Engineer: The target is a DUF4326 domain-containing protein from Bosea.

Target sequence: MSAPIRLQLSRRKGFDLQAVSQATNGLDAINVARPSILGNPFIVGTHGTRAECVRLFLAICDGLVPLTLGDGVFEAARAYPYVVEAQTRRLKGKNLACWCTRPKPGEADLCHAAVLLGWVNNDDVETRRAALLPICEAVR

Starting minibinder: ESVRERFLRRIRELVSDDEMYEEFAEVFRKKMKKMSDDEIEIFGPEFLEVVRIIARYERRRRRRR

Modelled complex:
Amino acid sequence: MSAPIRLQLSRRKGFDLQAVSQATNGLDAINVARPSILGNPFIVGTHGTRAECVRLFLAICDGLVPLTLGDGVFEAARAYPYVVEAQTRRLKGKNLACWCTRPKPGEADLCHAAVLLGWVNNDDVETRRAALLPICEAVR
Amino acid sequence: ESVRERFLRRIRELVSDDEMYEEFAEVFRKKMKKMSDDEIEIFGPEFLEVVRIIARYERRRRRRR
């Protein structure tokens, strides 16, 4: 069974996400870019830099967003773990797609879809931490 | 001042709103509960960055009103 990977969406004529996904590693794909409910609620340029928005997304995974923040972005962030839990069976084992440019070789993928891959495909806390570590280090 | 007290003070410095401070402080206390001082020294700065980004956004949002 091939490991799920992060795919980049394209506006190029003829782009077919499922065809690209199948050709890549035989897995189905799910688009998790905004405006999907699975999009990163934190927007680059609005809430921070790309690294900062990914750091905030990791904080969602760790339950670090306070309940008292009433802005719509924080409401979405607080709800996010419940949305992912409800969709874990659908997301697990799938390639996940977003618009983010793919990283250079050796660089961490600063994209919420890469975080989601680690989040949904690793049930064990230790394994999940290991899968997310490169991204965690990159956003320090 | 203990390591725990130092990081709670750092959070207080970043967050003027009492309710927001108490929520961050509670999250931090729960995470620290099983940590050694050395582990807190590693976790604390990363948590402060989350606090800093959120507090910065909230200050900007309030000024636009």
């Amino acid at each position: 069974m091939s490991a799920p990977i992060r795919l980049q969406l394209s506006r190029r004529k003829g782009f077919d996400l499922q065809a690209v996904s199948q050709a890549t590693n035989g897995l189905d794909a799910i688009n998790v870019a905004r405006p999907s409910i699975l999009g990163n609620p934190f927007i680059v340029g609005t809430h921070g830099t790309r690294a900062e928005c990914v750091r905030l997304f990791l904080a969602i995974c760790d339950g670090l967003v306070p309940l008292t923040l009433g802005d719509g972005v924080f409401e979405a962030a607080r709800a996010y773990p419940y949305v992912v839990e409800a969709q874990t069976r659908r997301l697990k084992g799938k390639n996940l797609a977003c618009w983010c440019t793919r990283p250079k070789p050796g660089e961490a993928d600063l994209c919420h879809a890469a975080v989601l891959l680690g989040w949904v495909n690793n049930d064990d806390v230790e394994t999940r931490r290991a899968a997310l570590l490169p991204i965690c280090e990159a956003v320090r | 001042e203990s390591v725990r007290e130092r990081f709670l003070r750092r959070i207080r410095e970043l967050v003027s709103d009492d309710e927001m401070y108490e929520e961050f402080a509670e999250v931090f206390r729960k995470k620290m509960k099983k940590m050694s001082d050395d582990e807190i020294e590693i976790f604390g700065p990363e948590f402060l960055e989350v606090v800093r980004i959120i507090a910065r956004y909230e200050r900007r949002r309030r000024r636009r009103r």

Analyst: All structures and binding effects here are computed by a model, not measured.

Engineer: The first mutant is E46W/R52S/I53V/Y57N. Binder E46 forms a salt bridge with target R140, and R52 has no steady partner. I53 rests on target E52, R55 and L56, while Y57 meets H47, D71 and F74.

Analyst: The calculation disfavors it. W46 spreads over target R55, L58, A59, L64 and C136, but V53 keeps only L56, and N57 only F74. The smaller side chains may give up more than tryptophan adds. The starting design remains the incumbent, our best so far.

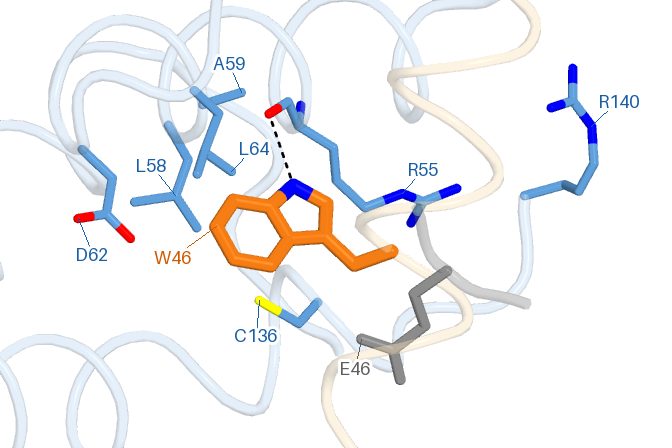
E46W beside target R55, L64 and R140, with the old side chain gray, the new one orange and target residues blue. Each close-up shows one of several predicted models, with close polar atoms joined by dashes; the description keeps to bonds found in a majority of the models.

Engineer: What about E19K/E23F/K31V/E46D? E19 touches target T68, E23 and K31 hydrogen-bond to the target backbone at L67 and D62, and E46 pairs with R140.

Analyst: It is much less likely to bind, by the model, and has no reliable pose. Phenylalanine and valine side chains cannot form those hydrogen bonds, which may contribute.

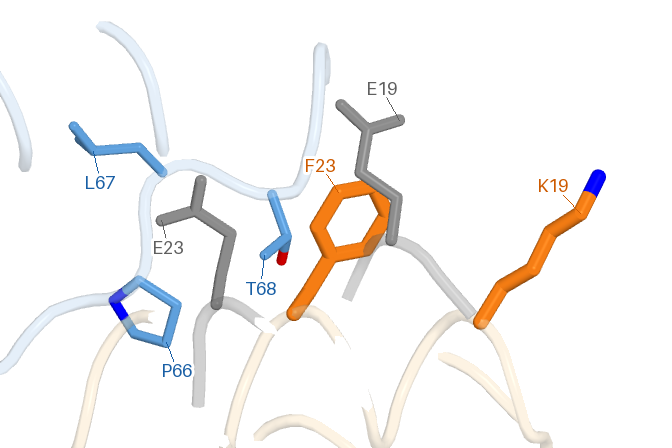
E23F and E19K near target P66, L67 and T68.

Engineer: Next is E23D/E46T/I54V/Y57H. E23 lies along target P66 to T68, E46 reaches R140, I54 covers L56 and F74, and Y57 hydrogen-bonds to D71.

Analyst: This is predicted to destabilize the complex severely, leaving its placement uncertain. Every side chain gets smaller, so lost reach is a plausible cause.

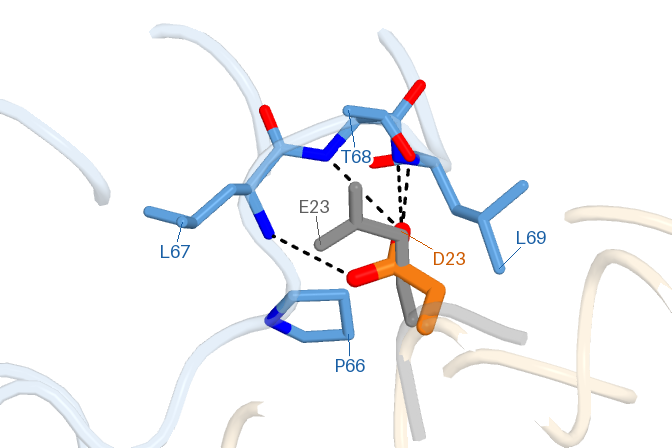
E23D with target residues P66 to L69.

Engineer: And E23Q/E46Y/I54Y/R56K? E23 meets the target's loop at L67, I54 sits on its L56 and F74, and E46 and R56 pair with its R140 and E52.

Analyst: It is strongly disfavored by the calculation, with no dependable pose. Tyrosine may fit poorly where isoleucine met a hydrophobic patch, though any of the substitutions could be responsible.

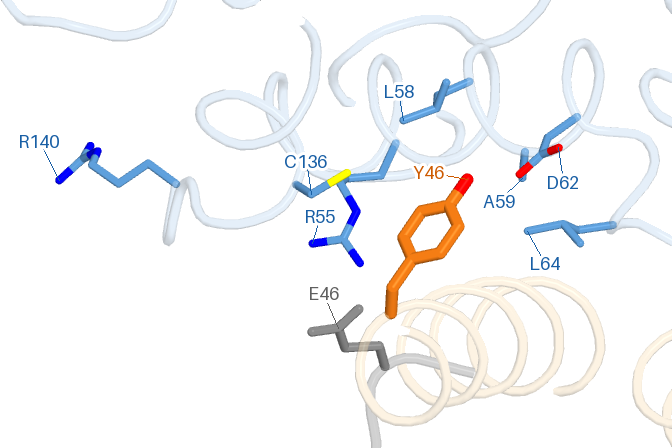
E46Y amid target R55, L64, C136 and R140.

Engineer: Consider V27L/F47A/V50Y/I54F. V27 and F47 both touch target L64, V50 lies on R55 and A59, and I54 on L56 and F74.

Analyst: The model makes it far less likely to bind. L27 adds target V65, Y50 hydrogen-bonds to the L64 backbone, and F54 reaches P66, L69 and G70. However, A47 loses steady contact and F54 leaves L56. The new rings may distort the fit despite their added contacts.

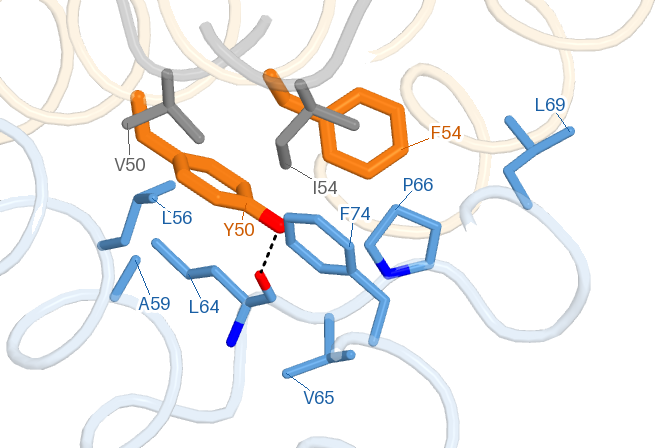
V50Y and I54F against target L56, L64, P66 and F74.

Engineer: How does E23D/V50F/I53T/I54V fare? E23 contacts target P66 to T68, while V50, I53 and I54 together cover the target's helix from E52 to A59, plus F74.

Analyst: A large destabilization is predicted, and no convincing pose emerges. Adding bulk at 50 while trimming 53 and 54 probably spoils the match between the helices.

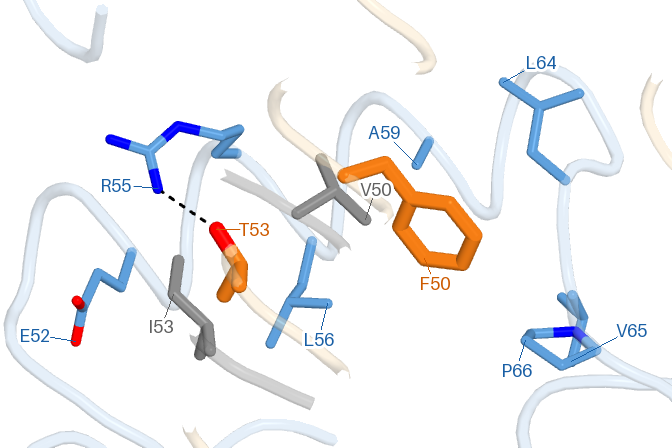
V50F and I53T facing target E52, R55, L56 and A59.

Engineer: Now K31E/R52Q/Y57E/E58V. K31 meets target D62 and L64, and Y57 meets H47, D71 and F74. R52 has no regular contact, and E58 only grazes L69, D71 and F74.

Analyst: The calculation heavily disfavors it and cannot place it confidently. The new glutamates would face target D62 and D71, so charge repulsion is a reasonable suspect.

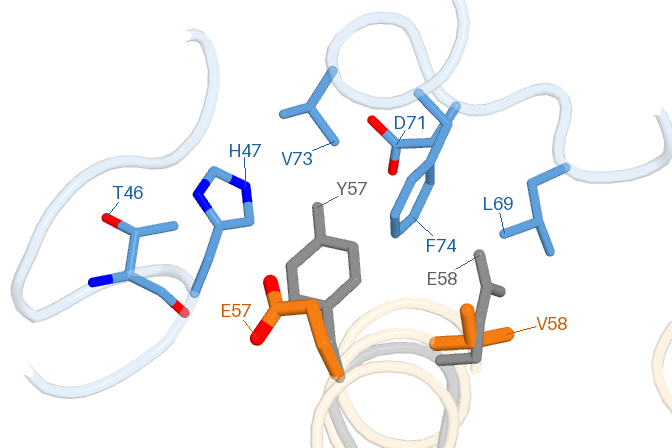
Y57E and E58V overlaid on the incumbent's pose, near target H47, D71 and F74.

Engineer: Take E19V/M20A/E46S/F47L. In that order, the old residues contact target T68, L69, R140 and L64.

Analyst: Predicted binding is about unchanged, so the incumbent stays. V19 loses its contact, A20 keeps target L69, and L47 only brushes R55 and L64. S46 hydrogen-bonds to R55 and the C136 backbone, while binder K31 gains a salt bridge with D62. Gains may offset losses, and the R140 bridge looks dispensable.

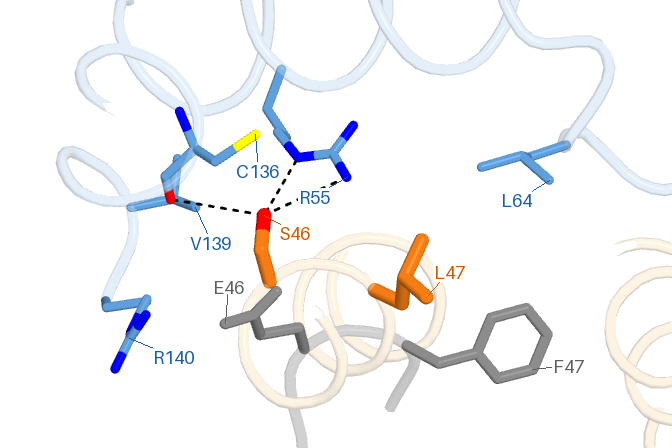
E46S and F47L near target R55, L64, C136 and R140.

Engineer: What happens with K31R/F47K/I53V/R61E? K31 and F47 touch target L64, I53 lies over E52, R55 and L56, and R61 forms a salt bridge with D71.

Analyst: Binding becomes much less likely, by the model, with the pose unresolved. K47 would put a charge against the target's leucine, and E61 would turn attraction to D71 into repulsion. Either could matter.

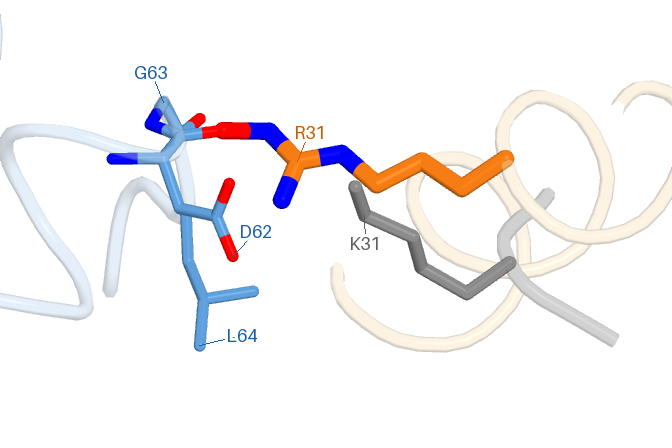
K31R beside target D62, G63 and L64.

Engineer: Then K31M/F47L/E49Y/E58Q. K31 hydrogen-bonds to the target's D62 backbone and F47 rests on L64. E49 has no steady partner, and E58 hardly reaches the target.

Analyst: This mutant is sharply disfavored by the calculation and lacks a trustworthy pose. F47L also appeared in the neutral mutant, so suspicion leans toward the others, perhaps the loss of lysine's amino group at 31.

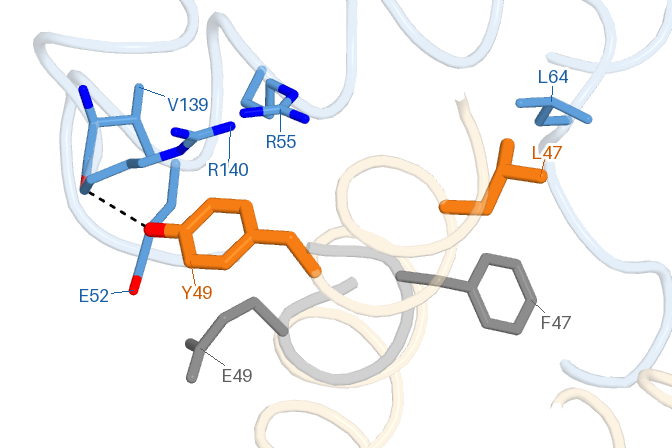
E49Y and F47L near target R55, L64, V139 and R140.

Engineer: What of M20L/V27L/F47V/E49P? M20 touches target L69, V27 and F47 flank L64, and E49 makes no lasting contact.

Analyst: It is predicted to stabilize the complex and becomes the incumbent, carrying all four substitutions forward. L20 moves to target P66, L27 spans L64 and P66, V47 keeps L64, and P49 meets V139. Binder F28 also reaches L64 and K31 pairs with D62, though E46 loses R140. Better hydrophobic coverage of the loop may explain the gain, but no substitution is isolated, and V27L also appeared in a disfavored mutant.

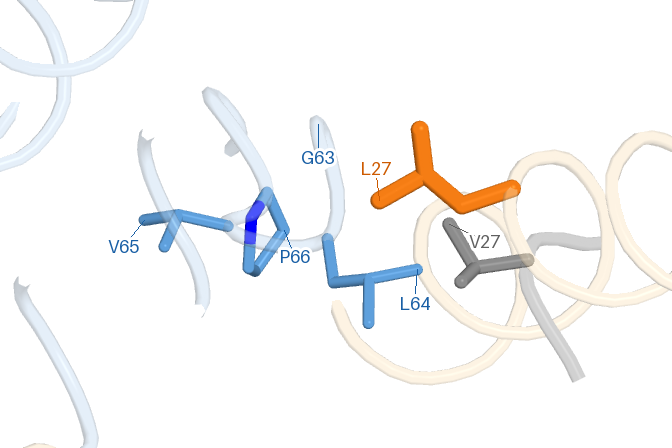
V27L against target residues G63 to P66.

Engineer: From that design, what does L20I/E23K/P49L/I54V do? L20 touches target P66, E23 hydrogen-bonds to L67 and T68, P49 meets V139, and I54 covers L56, P66 and F74.

Analyst: The model predicts marked destabilization and a shifted pose. I20 only skims target L69, K23 bonds to the T68 backbone, L49 adds R55, and V54 keeps only F74. Binder E46 ends up near the like-charged D62. Thinner packing at 20 and 54 may let the binder slip.

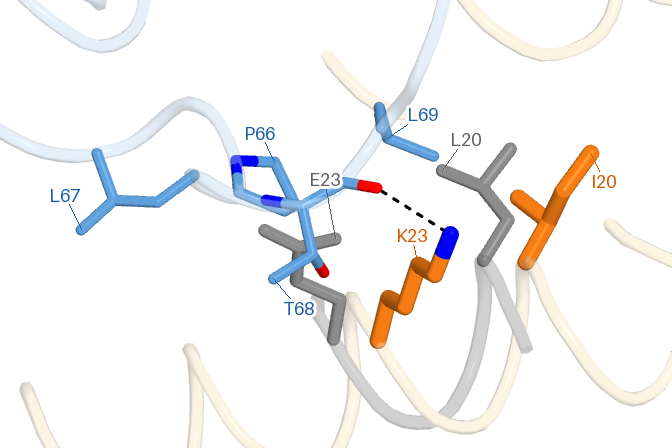
E23K and L20I along target P66 to L69.

Engineer: Next, E19L/E23S/F24V/I42W. E19, E23 and F24 line the target's P66 to T68 stretch, and binder I42 is at the fringe of target R129.

Analyst: The calculation strongly disfavors it and gives no firm pose. Serine and valine may be too short to hold that loop, although the bulky tryptophan could also interfere.

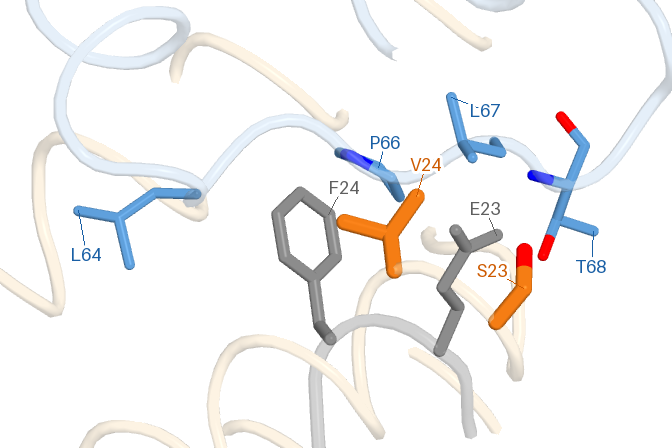
E23S and F24V overlaid on the incumbent's pose, beside target L64, P66 and T68.

Engineer: And E23R/E46M/Y57S/R61N? E23 bonds to target L67 and T68, E46 now pairs with R129, Y57 contacts H47 and D71, and R61 just brushes L69 and D71.

Analyst: By the model, it is far less likely to bind, and its position is uncertain. Removing the ring at 57 may be costly, as in the other disfavored mutants lacking that tyrosine.

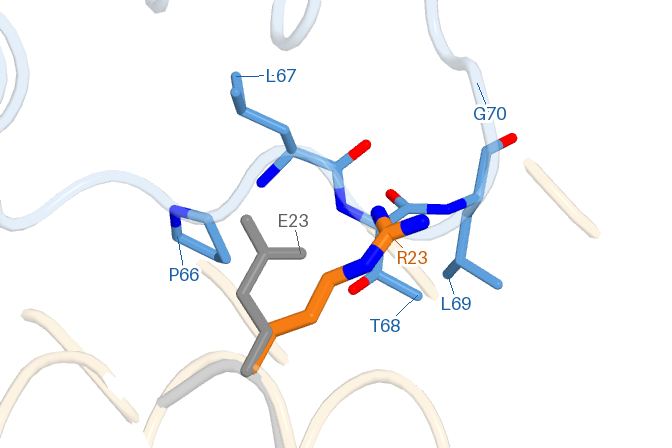
E23R overlaid on the incumbent's pose, by target P66 to G70.

Engineer: How about E19D/F28K/R61L/R62Y? E19 touches target T68 and F28 rests on L64. R61 scarcely meets L69 and D71, and R62 has no steady contact.

Analyst: The complex is predicted to be greatly destabilized, with no credible pose. Replacing a ring with a charge beside target L64 is one possible cause.

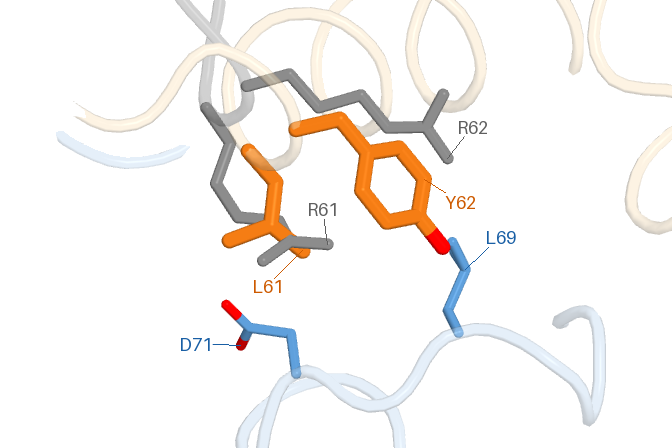
R61L and R62Y near target L69 and D71.

Engineer: Now E23K/F28Y/E58M/R61K. E23 lies along target P66 to T68, F28 touches L64, E58 touches L69, and R61 is barely within reach of L69 and D71.

Analyst: The calculation favors it, and the whole set passes into the new incumbent. K23 lies across target P66, T68 and L69, keeping a hydrogen bond to the T68 backbone. Y28 retains L64 and bonds to its backbone, M58 covers L69 and F74, and K61 stays peripheral. Binder K31 loses its D62 bridge. The added hydroxyl and the nonpolar methionine plausibly help. E23K was also in a strongly disfavored mutant, so its own effect is unclear.

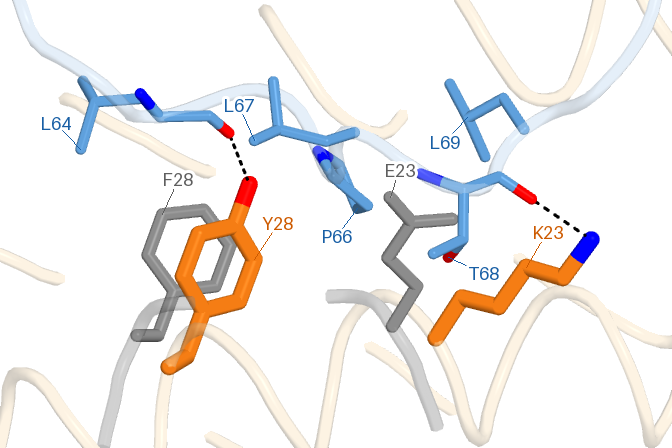
E23K and F28Y beside target L64, P66, T68 and L69.

Engineer: On that background, consider K23E/F24Y/L27Y/I54W. K23 bonds to the target's T68 backbone, F24 touches P66, L27 spans L64 to P66, and I54 covers L56, V65 and F74.

Analyst: It is less likely to bind, by the model. E23, Y24 and W54 bond to the target backbone at G70, P66 and L67, respectively, and W54 reaches target F42. But Y27 keeps only P66, and binder Y28 and K31 both come off L64. The larger rings seem to cost the hold on that leucine.

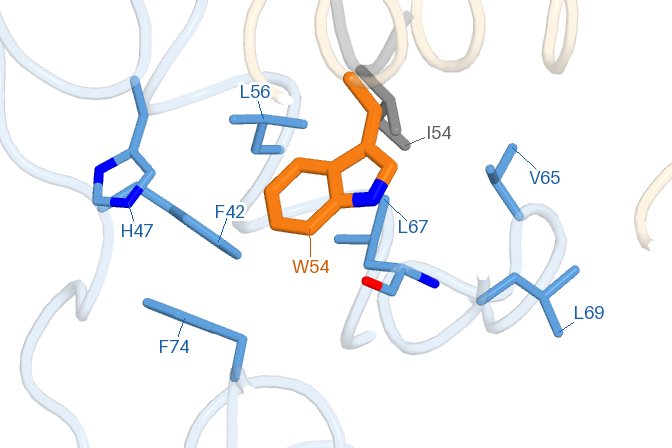
I54W among target F42, L56, L67 and F74.

Engineer: What about F24W/L27M/I53K/R56E? F24 and L27 share target P66, I53 lies on E52 and L56, and binder R56 forms a salt bridge with E52.

Analyst: Substantial destabilization is predicted, without a well-defined pose. E56 would repel target E52, and K53 would bring a charge to target L56, though neither is tested alone.

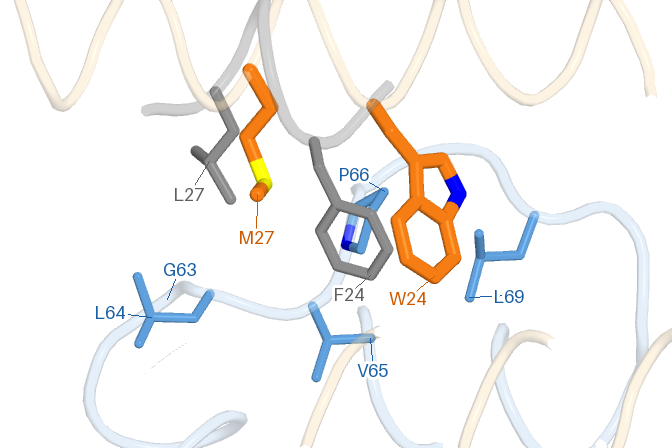
L27M and F24W near target L64, V65, P66 and L69.

Engineer: Which design comes out best, and what does this target want?

Analyst: The best is the starting design plus M20L/E23K/V27L/F28Y/F47V/E49P/E58M/R61K. It is predicted to bind far better than the start, with a confidently modelled interface.

Final sequence: ESVRERFLRRIRELVSDDELYEKFAELYRKKMKKMSDDEIEIFGPEVLPVVRIIARYMRRKRRRR

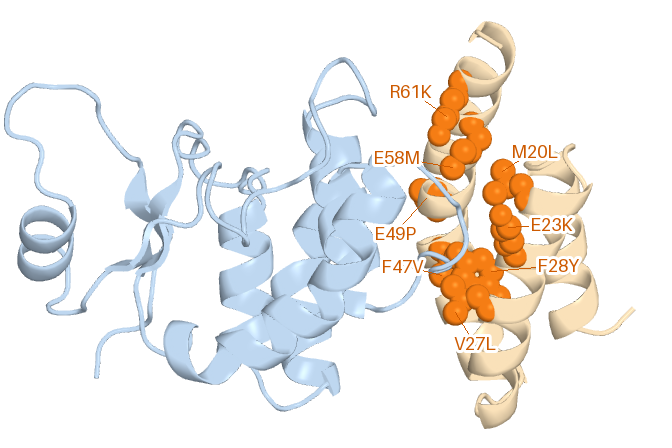
The final complex, with the target pale blue, the binder pale orange and side chains that differ from the start as orange spheres.

Analyst: The predictions favor hydrophobic coverage of the target's L64 to L69 loop, supported by hydrogen bonds to its backbone. Binder F24, L27, F43 and V47 supply the packing, while the long or aromatic K23, Y28 and K31 both pack and donate hydrogen bonds.

On the binder's third helix, they favor compact, branched V50, I53 and I54 against target R55, L56 and A59. Aromatic Y57 and nonpolar M58 cover target F74, and R56 supplies a positive charge opposite target E52. Position 46 appears more tolerant.

The calculations argue against large rings at 27, 50 or 54, shortening 53 or 54, losing Y57, placing charges at 28 or 47 beside target L64, and setting acids opposite target E52, D62 or D71. Because substitutions always came in groups, these preferences are inferences from combinations.